The binder covers a surface of a bacterial DarT domain-containing protein where a short helix lies beside loops bearing arginines and an exposed phenylalanine. Every structure and binding effect described here is predicted by computation rather than measured.

Target sequence: MEYAKIRELLAVSRSIKGRMETTLYHMTHIDNLPGILQAGRIFCDRQAAAHQKRSVAYHSYKQCRRERVVPVEPGGMIADYVPFYFAPLSPMLYVIHIGRVDPSVRQSEIVYLTTTVRTIVQAQKPCVFSDRHPLRFSARFSNNIDQLDQYVDWSVMRSERWHDTPLQPNRKSLRQAEFLVHQAVEWTLVEQLGVYNDAMQQRVEAILQACDHRPPVVVKRNWYY

Starting 91-residue minibinder: MSESDRERMAELKREIERRVRALGGIDEREKEDFIEALANITSLLETLERAGKAIDIIEDAAEDSDDDDLRYKVFKISELLLEIAPIVRRS

Predicted starting complex, target first:
Amino acid sequence: MEYAKIRELLAVSRSIKGRMETTLYHMTHIDNLPGILQAGRIFCDRQAAAHQKRSVAYHSYKQCRRERVVPVEPGGMIADYVPFYFAPLSPMLYVIHIGRVDPSVRQSEIVYLTTTVRTIVQAQKPCVFSDRHPLRFSARFSNNIDQLDQYVDWSVMRSERWHDTPLQPNRKSLRQAEFLVHQAVEWTLVEQLGVYNDAMQQRVEAILQACDHRPPVVVKRNWYY
Amino acid sequence: MSESDRERMAELKREIERRVRALGGIDEREKEDFIEALANITSLLETLERAGKAIDIIEDAAEDSDDDDLRYKVFKISELLLEIAPIVRRS
Repeated sequence: MEYAKIRELLAVSRSIKGRMETTLYHMTHIDNLPGILQAGRIFCDRQAAAHQKRSVAYHSYKQCRRERVVPVEPGGMIADYVPFYFAPLSPMLYVIHIGRVDPSVRQSEIVYLTTTVRTIVQAQKPCVFSDRHPLRFSARFSNNIDQLDQYVDWSVMRSERWHDTPLQPNRKSLRQAEFLVHQAVEWTLVEQLGVYNDAMQQRVEAILQACDHRPPVVVKRNWYY
Repeated sequence: MSESDRERMAELKREIERRVRALGGIDEREKEDFIEALANITSLLETLERAGKAIDIIEDAAEDSDDDDLRYKVFKISELLLEIAPIVRRS
């Protein structure tokens, strides 16, 4: 095999590997964990309403997600998917933090459930991703993992701040790109939990005592405002 | 563009304008900028892109608002604009 061909194969392998190691972040209220564990899965928004104790999203956006068509296979509506962000410190968490959704809910009560693109793909879960806030008119969708880097703006995702700038007027919307897993994500696919502080770590670990699959529960204070 | 497509687009534009003018909590200049972009959707992809940029501003304002009904109303406007986009693209 000539050297140029070996270099090409290695470059393709490294590109695929980087894409597959992408961390996916699902936020939920700690009160929802027992229901997720009892069901053995995270349900999409449409099905979660029957099982959830606390919703932390704007009521209007929950309805919008039931109505917005996913324009690529497997189709359906955005509410038929389990949503993940590509980074912590989302605009949605900020709205929770300042009490705009529900003043009785503090950001410290939000738990991150994380996995990777690799885990979702290896489990053969149908998935779709958007290039920005999926409810926006300009949002684009793809179901082809090879296109992930063409859709998601990683400089925005790595940035500490998501406010719009003159050079990049859509940063807030780009920050809210989603990876969408059709119908459900099995609890066994969750690889780590991120929590606000030691008190939340203790509470979450107690909830997980009854489970065979107990991913690490790690204090991630820098995933919060 | 077919006659029925032209008629459908005109109907959608009128309904979008009606709903935008009825919004409370959005700056009147931002409403007018969007309505101007919408009215200029005639046959060109660049005009659709202008409408897309203009509605981004209204979508941002709705997202930042305390008014939950405003967020839903702006979403419905975006749904109507999504019906216009394929008509423009096939013309």

On binder helix 3, D56, D60, E63 and D64 form salt bridges with target R136 or K172. On helix 4, D68, R71, Y72 and F75 lie along the target from Y58 to R68, while K76 and E79 pair with target E67 and R68. Binder I55, L81 and L82 gather around target F137. Each mutant is compared with the parent sequence, meaning the best design so far.

E59->R + Y72->W is predicted to be harmful. Binder E59 normally rests against target R136, and Y72 hydrogen-bonds to target E67. Charge repulsion or the larger ring could be responsible, but the mutant cannot be placed reliably on the target.

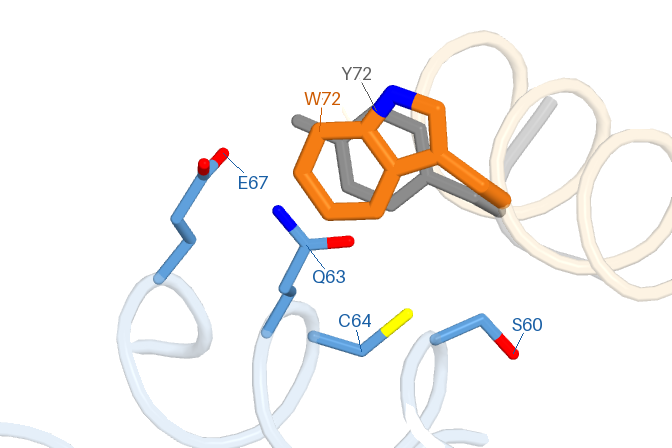
Y72->W, with the old side chain gray, the new one orange, and target S60, Q63, C64 and E67 blue. The close-ups each come from a single predicted structure, whose polar contacts are dashed; a bond that most other predictions lack is treated as absent in the text.

E59->R + D64->Q + L82->I is also predicted to be harmful, and its position is again uncertain. The edits remove the charge that pairs with target K172, put arginine near target R136 and reshape a side chain touching target F137.

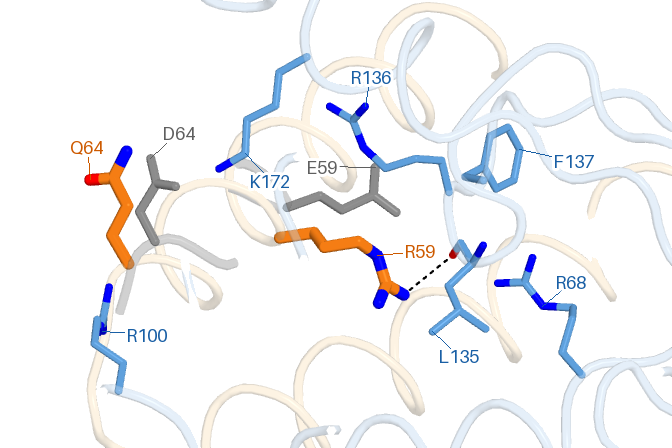
E59->R + D64->Q near target R100, R136, F137 and K172.

For E49->D + D60->N + D66->N, the predicted effect is harmless, with no clear gain to carry forward. Binder N60 replaces a salt bridge to target R136 with a hydrogen bond, a loss perhaps offset by less repulsion from target D164. Positions 49 and 66 make little or no target contact in either form.

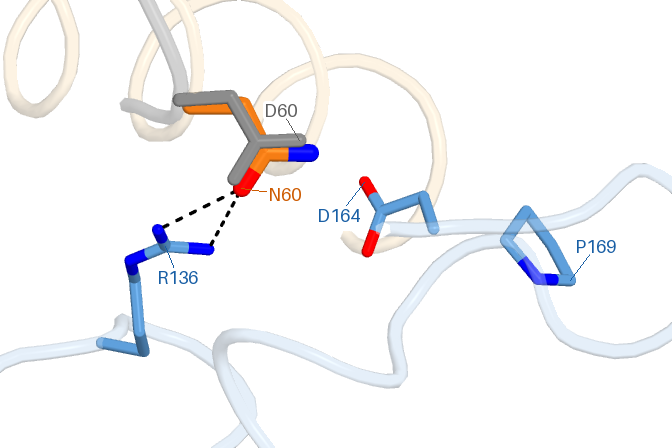
D60->N beside target R136, D164 and P169.

The prediction for D66->Q + L82->Y is harmful. Tyrosine keeps leucine's contacts with target R68 and F137, and position 66 still only grazes target R100. Elsewhere, binder D56 loses its salt bridge to target R136, so the cost may be indirect.

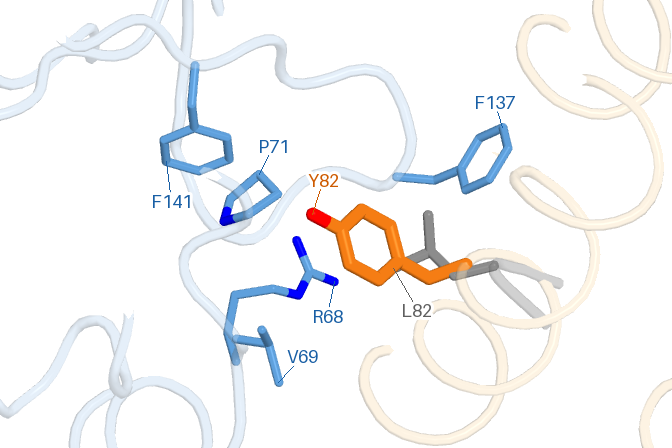
L82->Y among target R68, V69, F137 and F141.

D68->F + Y72->N + F75->V is predicted to be very harmful. In the parent sequence, D68 hydrogen-bonds to target S60, and the two rings cover target C64 and E67. No dependable complex emerges, plausibly because so much of helix 4's contact surface changes at once.

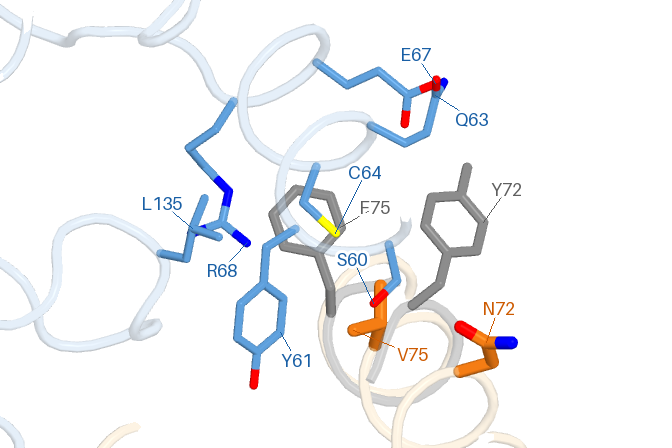
Y72->N + F75->V facing target Q63, C64, E67, R68 and L135.

A strongly harmful effect is predicted for D64->P + D68->S + S78->T. The original residues make polar contacts with target K172, S60 and R68, respectively. Proline may also distort helix 3, although the mutant's placement is too uncertain to identify a cause.

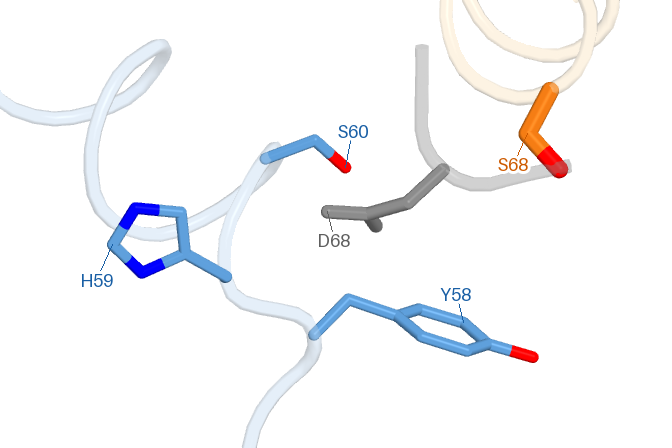
D68->S near target Y58, H59 and S60, with the mutant overlaid on the parent's pose.

E59->Y + E79->Y comes out as harmful in the prediction. Both tyrosines find packing partners, but binder position 59 loses its hydrogen bond to the backbone of target F137, and position 79 its salt bridge to target R68. Binder E63 also lets go of target Q176. The added packing apparently does not repay these losses.

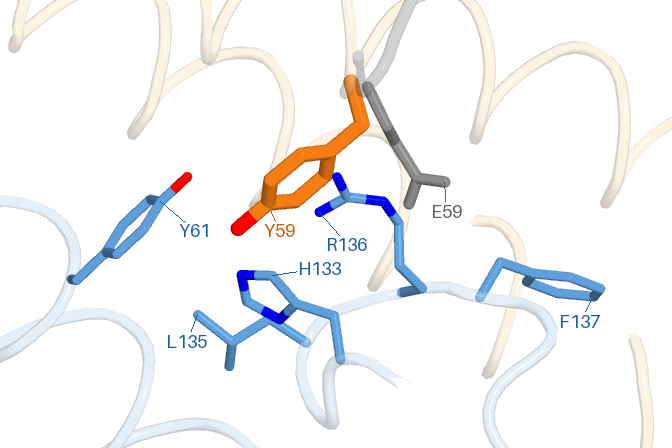
E59->Y among target Y61, L135, R136 and F137.

The mutant D56->N + E63->N is predicted to be harmful. Salt bridges to target R136 and K172 give way to hydrogen bonds with target R136 and Y61. Small neutral amides seem to be poor substitutes for this pair of acids at a basic patch.

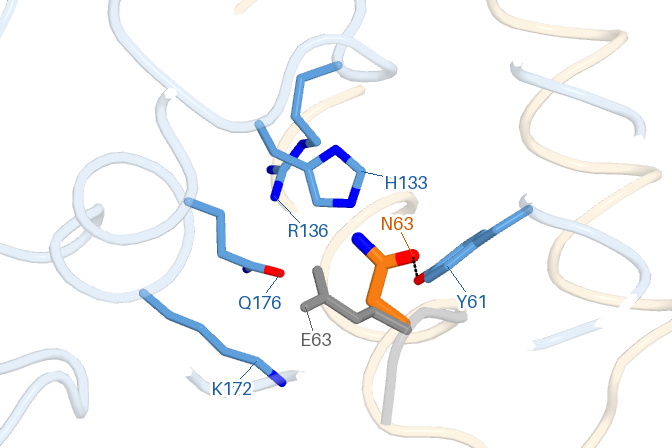
E63->N with target Y61, R136, K172 and Q176.

D60->Q + Y72->H is predicted to be harmless, and the parent sequence stays. Binder Q60 hydrogen-bonds to target R136 and lies against target K172, whereas H72 only brushes the helix that tyrosine covered. A gain at one site may balance a loss at the other.

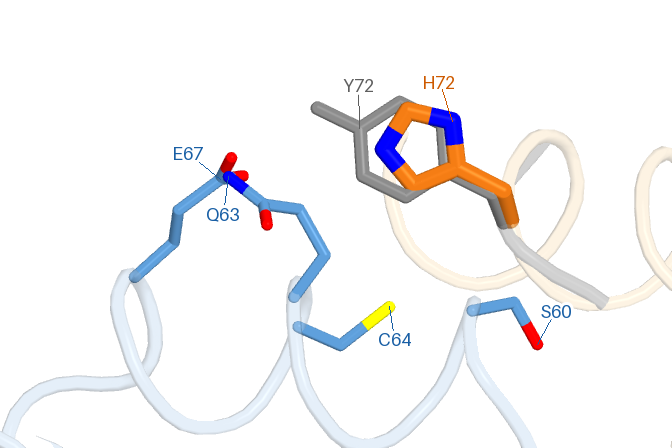
Y72->H opposite target S60, Q63, C64 and E67.

With D66->E + R71->Q, the predicted effect is harmful. Binder E66 gains a salt bridge to target R100, but Q71 gives up arginine's packing against target Y58 and Y61 and its hydrogen bond to target S60. Those losses, with shifted contacts at binder D56 and D64, may outweigh the new charge pair.

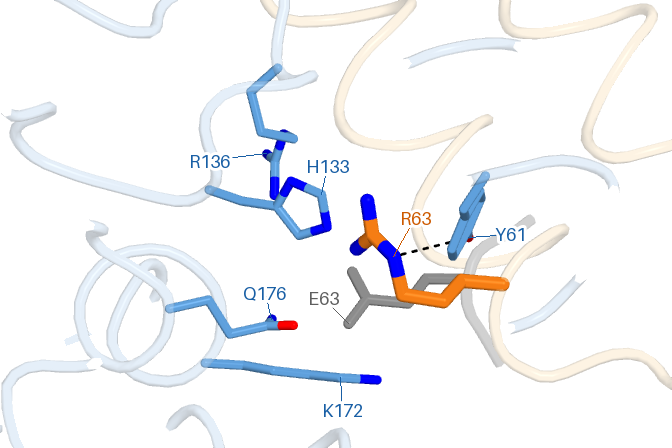
D66->E + R71->Q near target Y58 and R100, with the old binder overlaid on the new pose.

E63->R + L81->Q is predicted to be severely harmful, and yields no reliable bound arrangement. Both edits look mismatched: one sets a positive charge by target R136 and K172, and the other offers a polar amide to the ring of target F137.

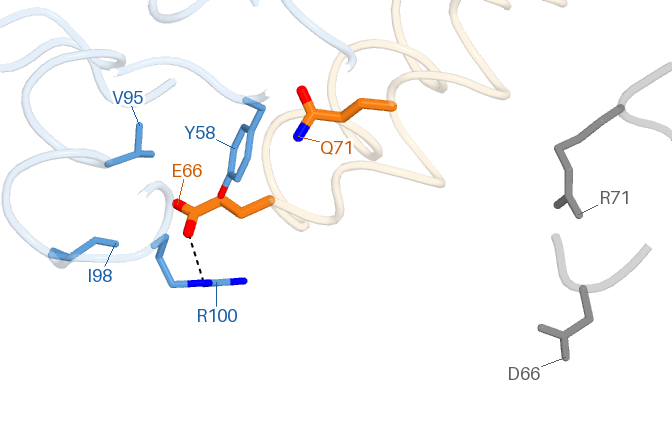
E63->R near target Y61, R136, K172 and Q176.

D60->N + P86->A is predicted to be helpful, and this mutant becomes the parent sequence. Binder N60 again hydrogen-bonds to target R136 without repelling target D164. Binder A86 makes no lasting contact, but its neighbor A85 now meets target F137, perhaps because removing proline regularizes helix 4. Neither edit is tested alone, and D60->N appeared earlier in a neutral mutant.

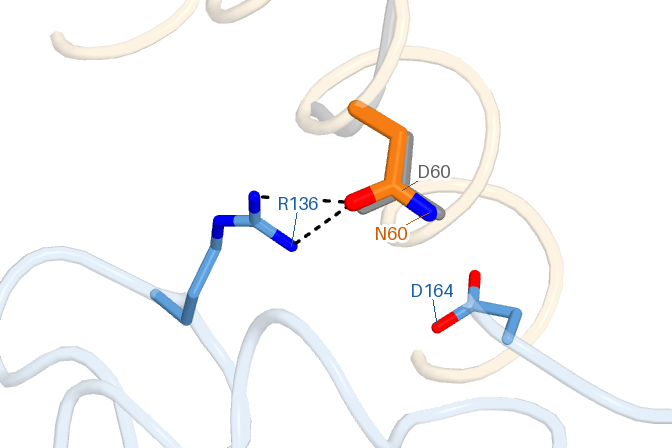
D60->N with target R136 and D164.

Against this new parent sequence, N60->T + E63->R is predicted to be harmful. Threonine preserves the hydrogen bond to target R136. Binder R63 reaches target D164, but sits close to the positive target R136 and K172, probably turning glutamate's attraction into repulsion.

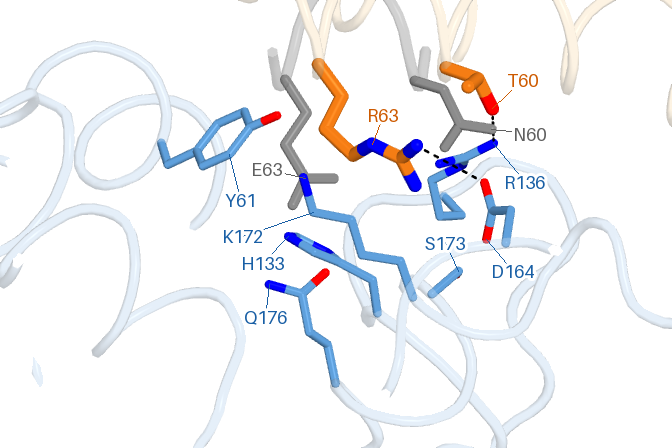
N60->T + E63->R among target R136, D164, K172 and Q176.

K76->L + L82->V likewise gives a harmful prediction. Binder L76 cannot keep the salt bridge to target E67, and the shorter V82 touches target F137 but no longer target R68. Either loss could matter.

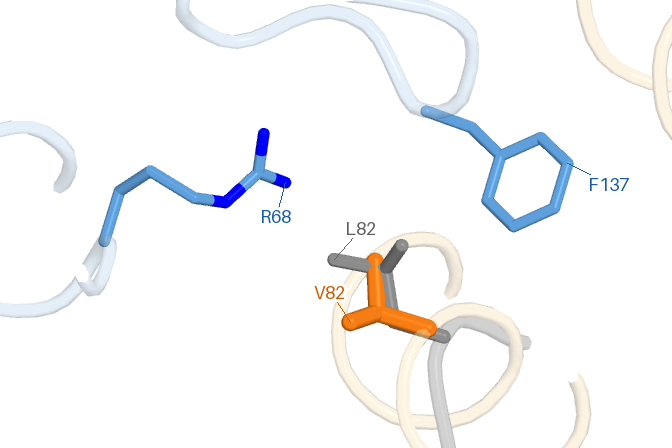
L82->V beside target R68 and F137.

The edits I55->K + D56->S + Y72->K are predicted to be very harmful. Binder positions 55 and 85 lose their packing against target F137, while K72 leaves target Q63, C64 and E67 for S60. Since D56 makes only glancing contacts in this parent sequence, the lysines are the likelier cause.

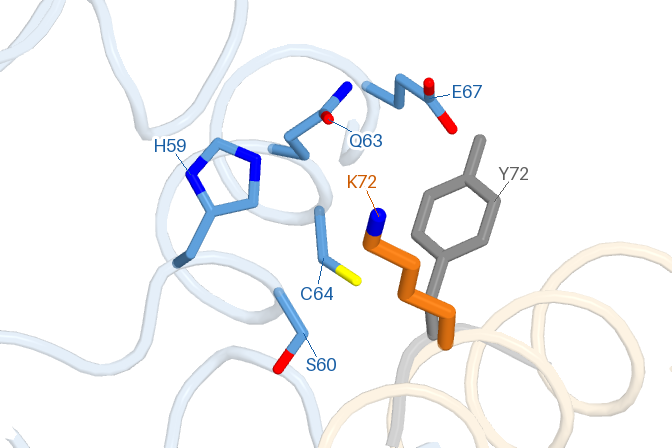
Y72->K alongside target S60, Q63, C64 and E67.

E59->L + E63->Y is predicted to be harmless and is not carried forward. Binder Y63 forfeits the salt bridges but packs broadly against target Y58, Y61, P91 and V95, and still hydrogen-bonds to target Q176. This may compensate for the missing charge and for position 59's lost hydrogen bond to the backbone of target F137.

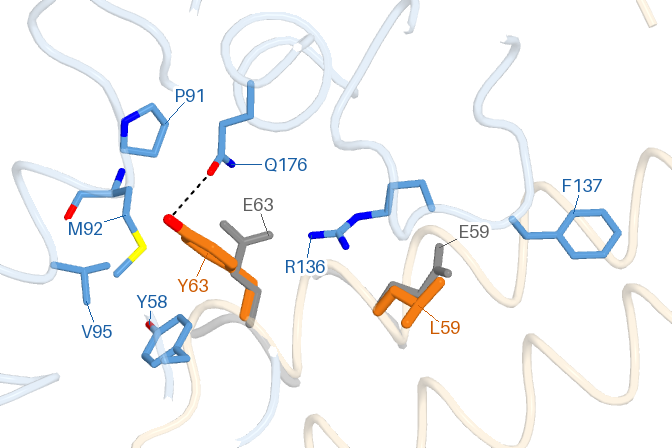
E59->L + E63->Y among target Y58, P91, V95, R136 and Q176.

A harmful outcome is predicted for F75->Q + K76->H. Binder Q75 gains a hydrogen bond to the backbone of target L135 but loses the ring's contacts with target E67 and R68. Binder H76 and Y72 also disengage from target E67, which suggests a looser fit along this helix.

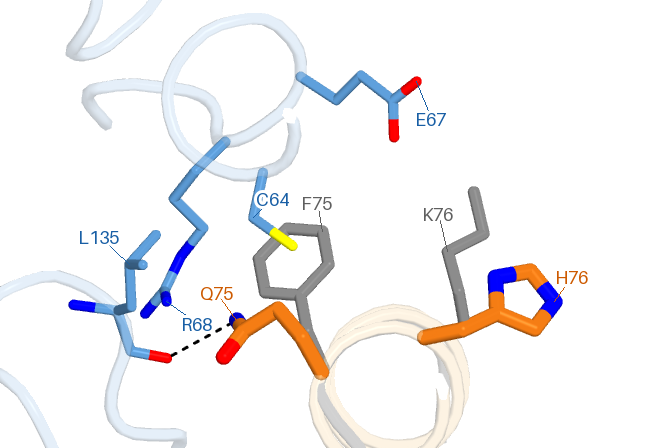
F75->Q + K76->H facing target C64, E67, R68 and L135.

L38->V + L44->E + D66->N is predicted to be very helpful, and all three edits are kept. Binder positions 38, in helix 2, and 44, in a loop, have no persistent target contact before or after. Binder N66 loses the salt bridge that D66 makes to target R100 in this parent sequence. The contacts therefore do not explain the gain, though an effect on the binder's own fold is possible.

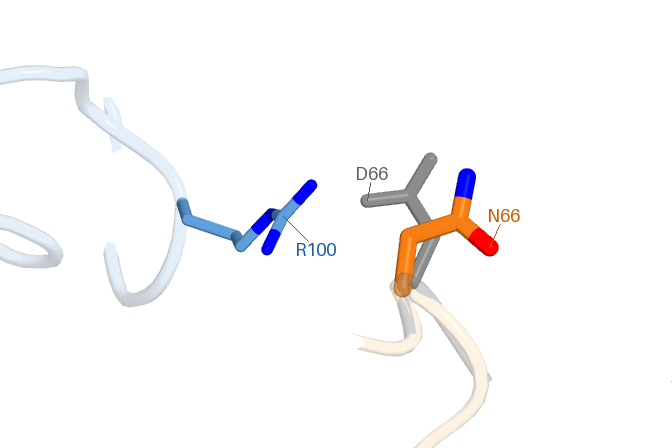
D66->N next to target R100.

The best design overall carries L38->V + L44->E + D60->N + D66->N + P86->A. It is predicted to be far better than the start, with a confidently modelled interface.

Final sequence: MSESDRERMAELKREIERRVRALGGIDEREKEDFIEAVANITSELETLERAGKAIDIIENAAEDSNDDDLRYKVFKISELLLEIAAIVRRS

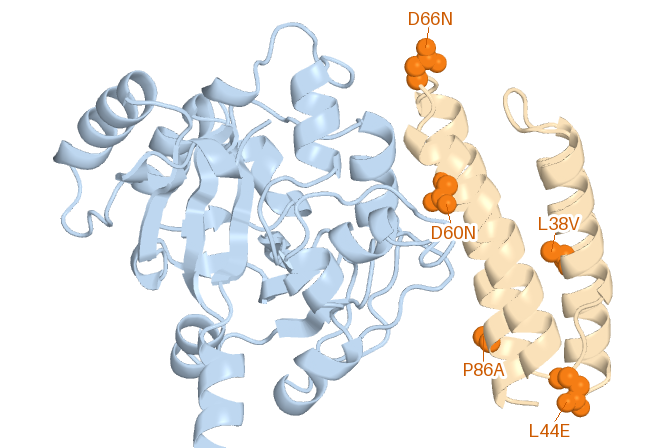
The final complex, with the target pale blue, the binder pale orange and side chains that differ from the start as orange spheres.

The predictions favor a binder with rings at 72 and 75 against the target helix around C64, and with the aliphatic I55, L81, L82 and A85 around target F137. Flanking these, they favor binder D68 and R71 near target S60, K76 opposite target E67, and E79 opposite target R68. Facing target R136 and K172, they favor acids at binder 56, 59, 63 and 64, although leucine at 59 with tyrosine at 63 does about as well. A neutral amide suits binder position 60, near target D164.

Because the edits come in groups, individual preferences remain inferences. With that caution, the predictions argue against arginine at binder 59 or 63, proline at 64, polar residues in place of I55, F75 or L81, and reshaping L82. They also suggest that positions away from the interface deserve attention.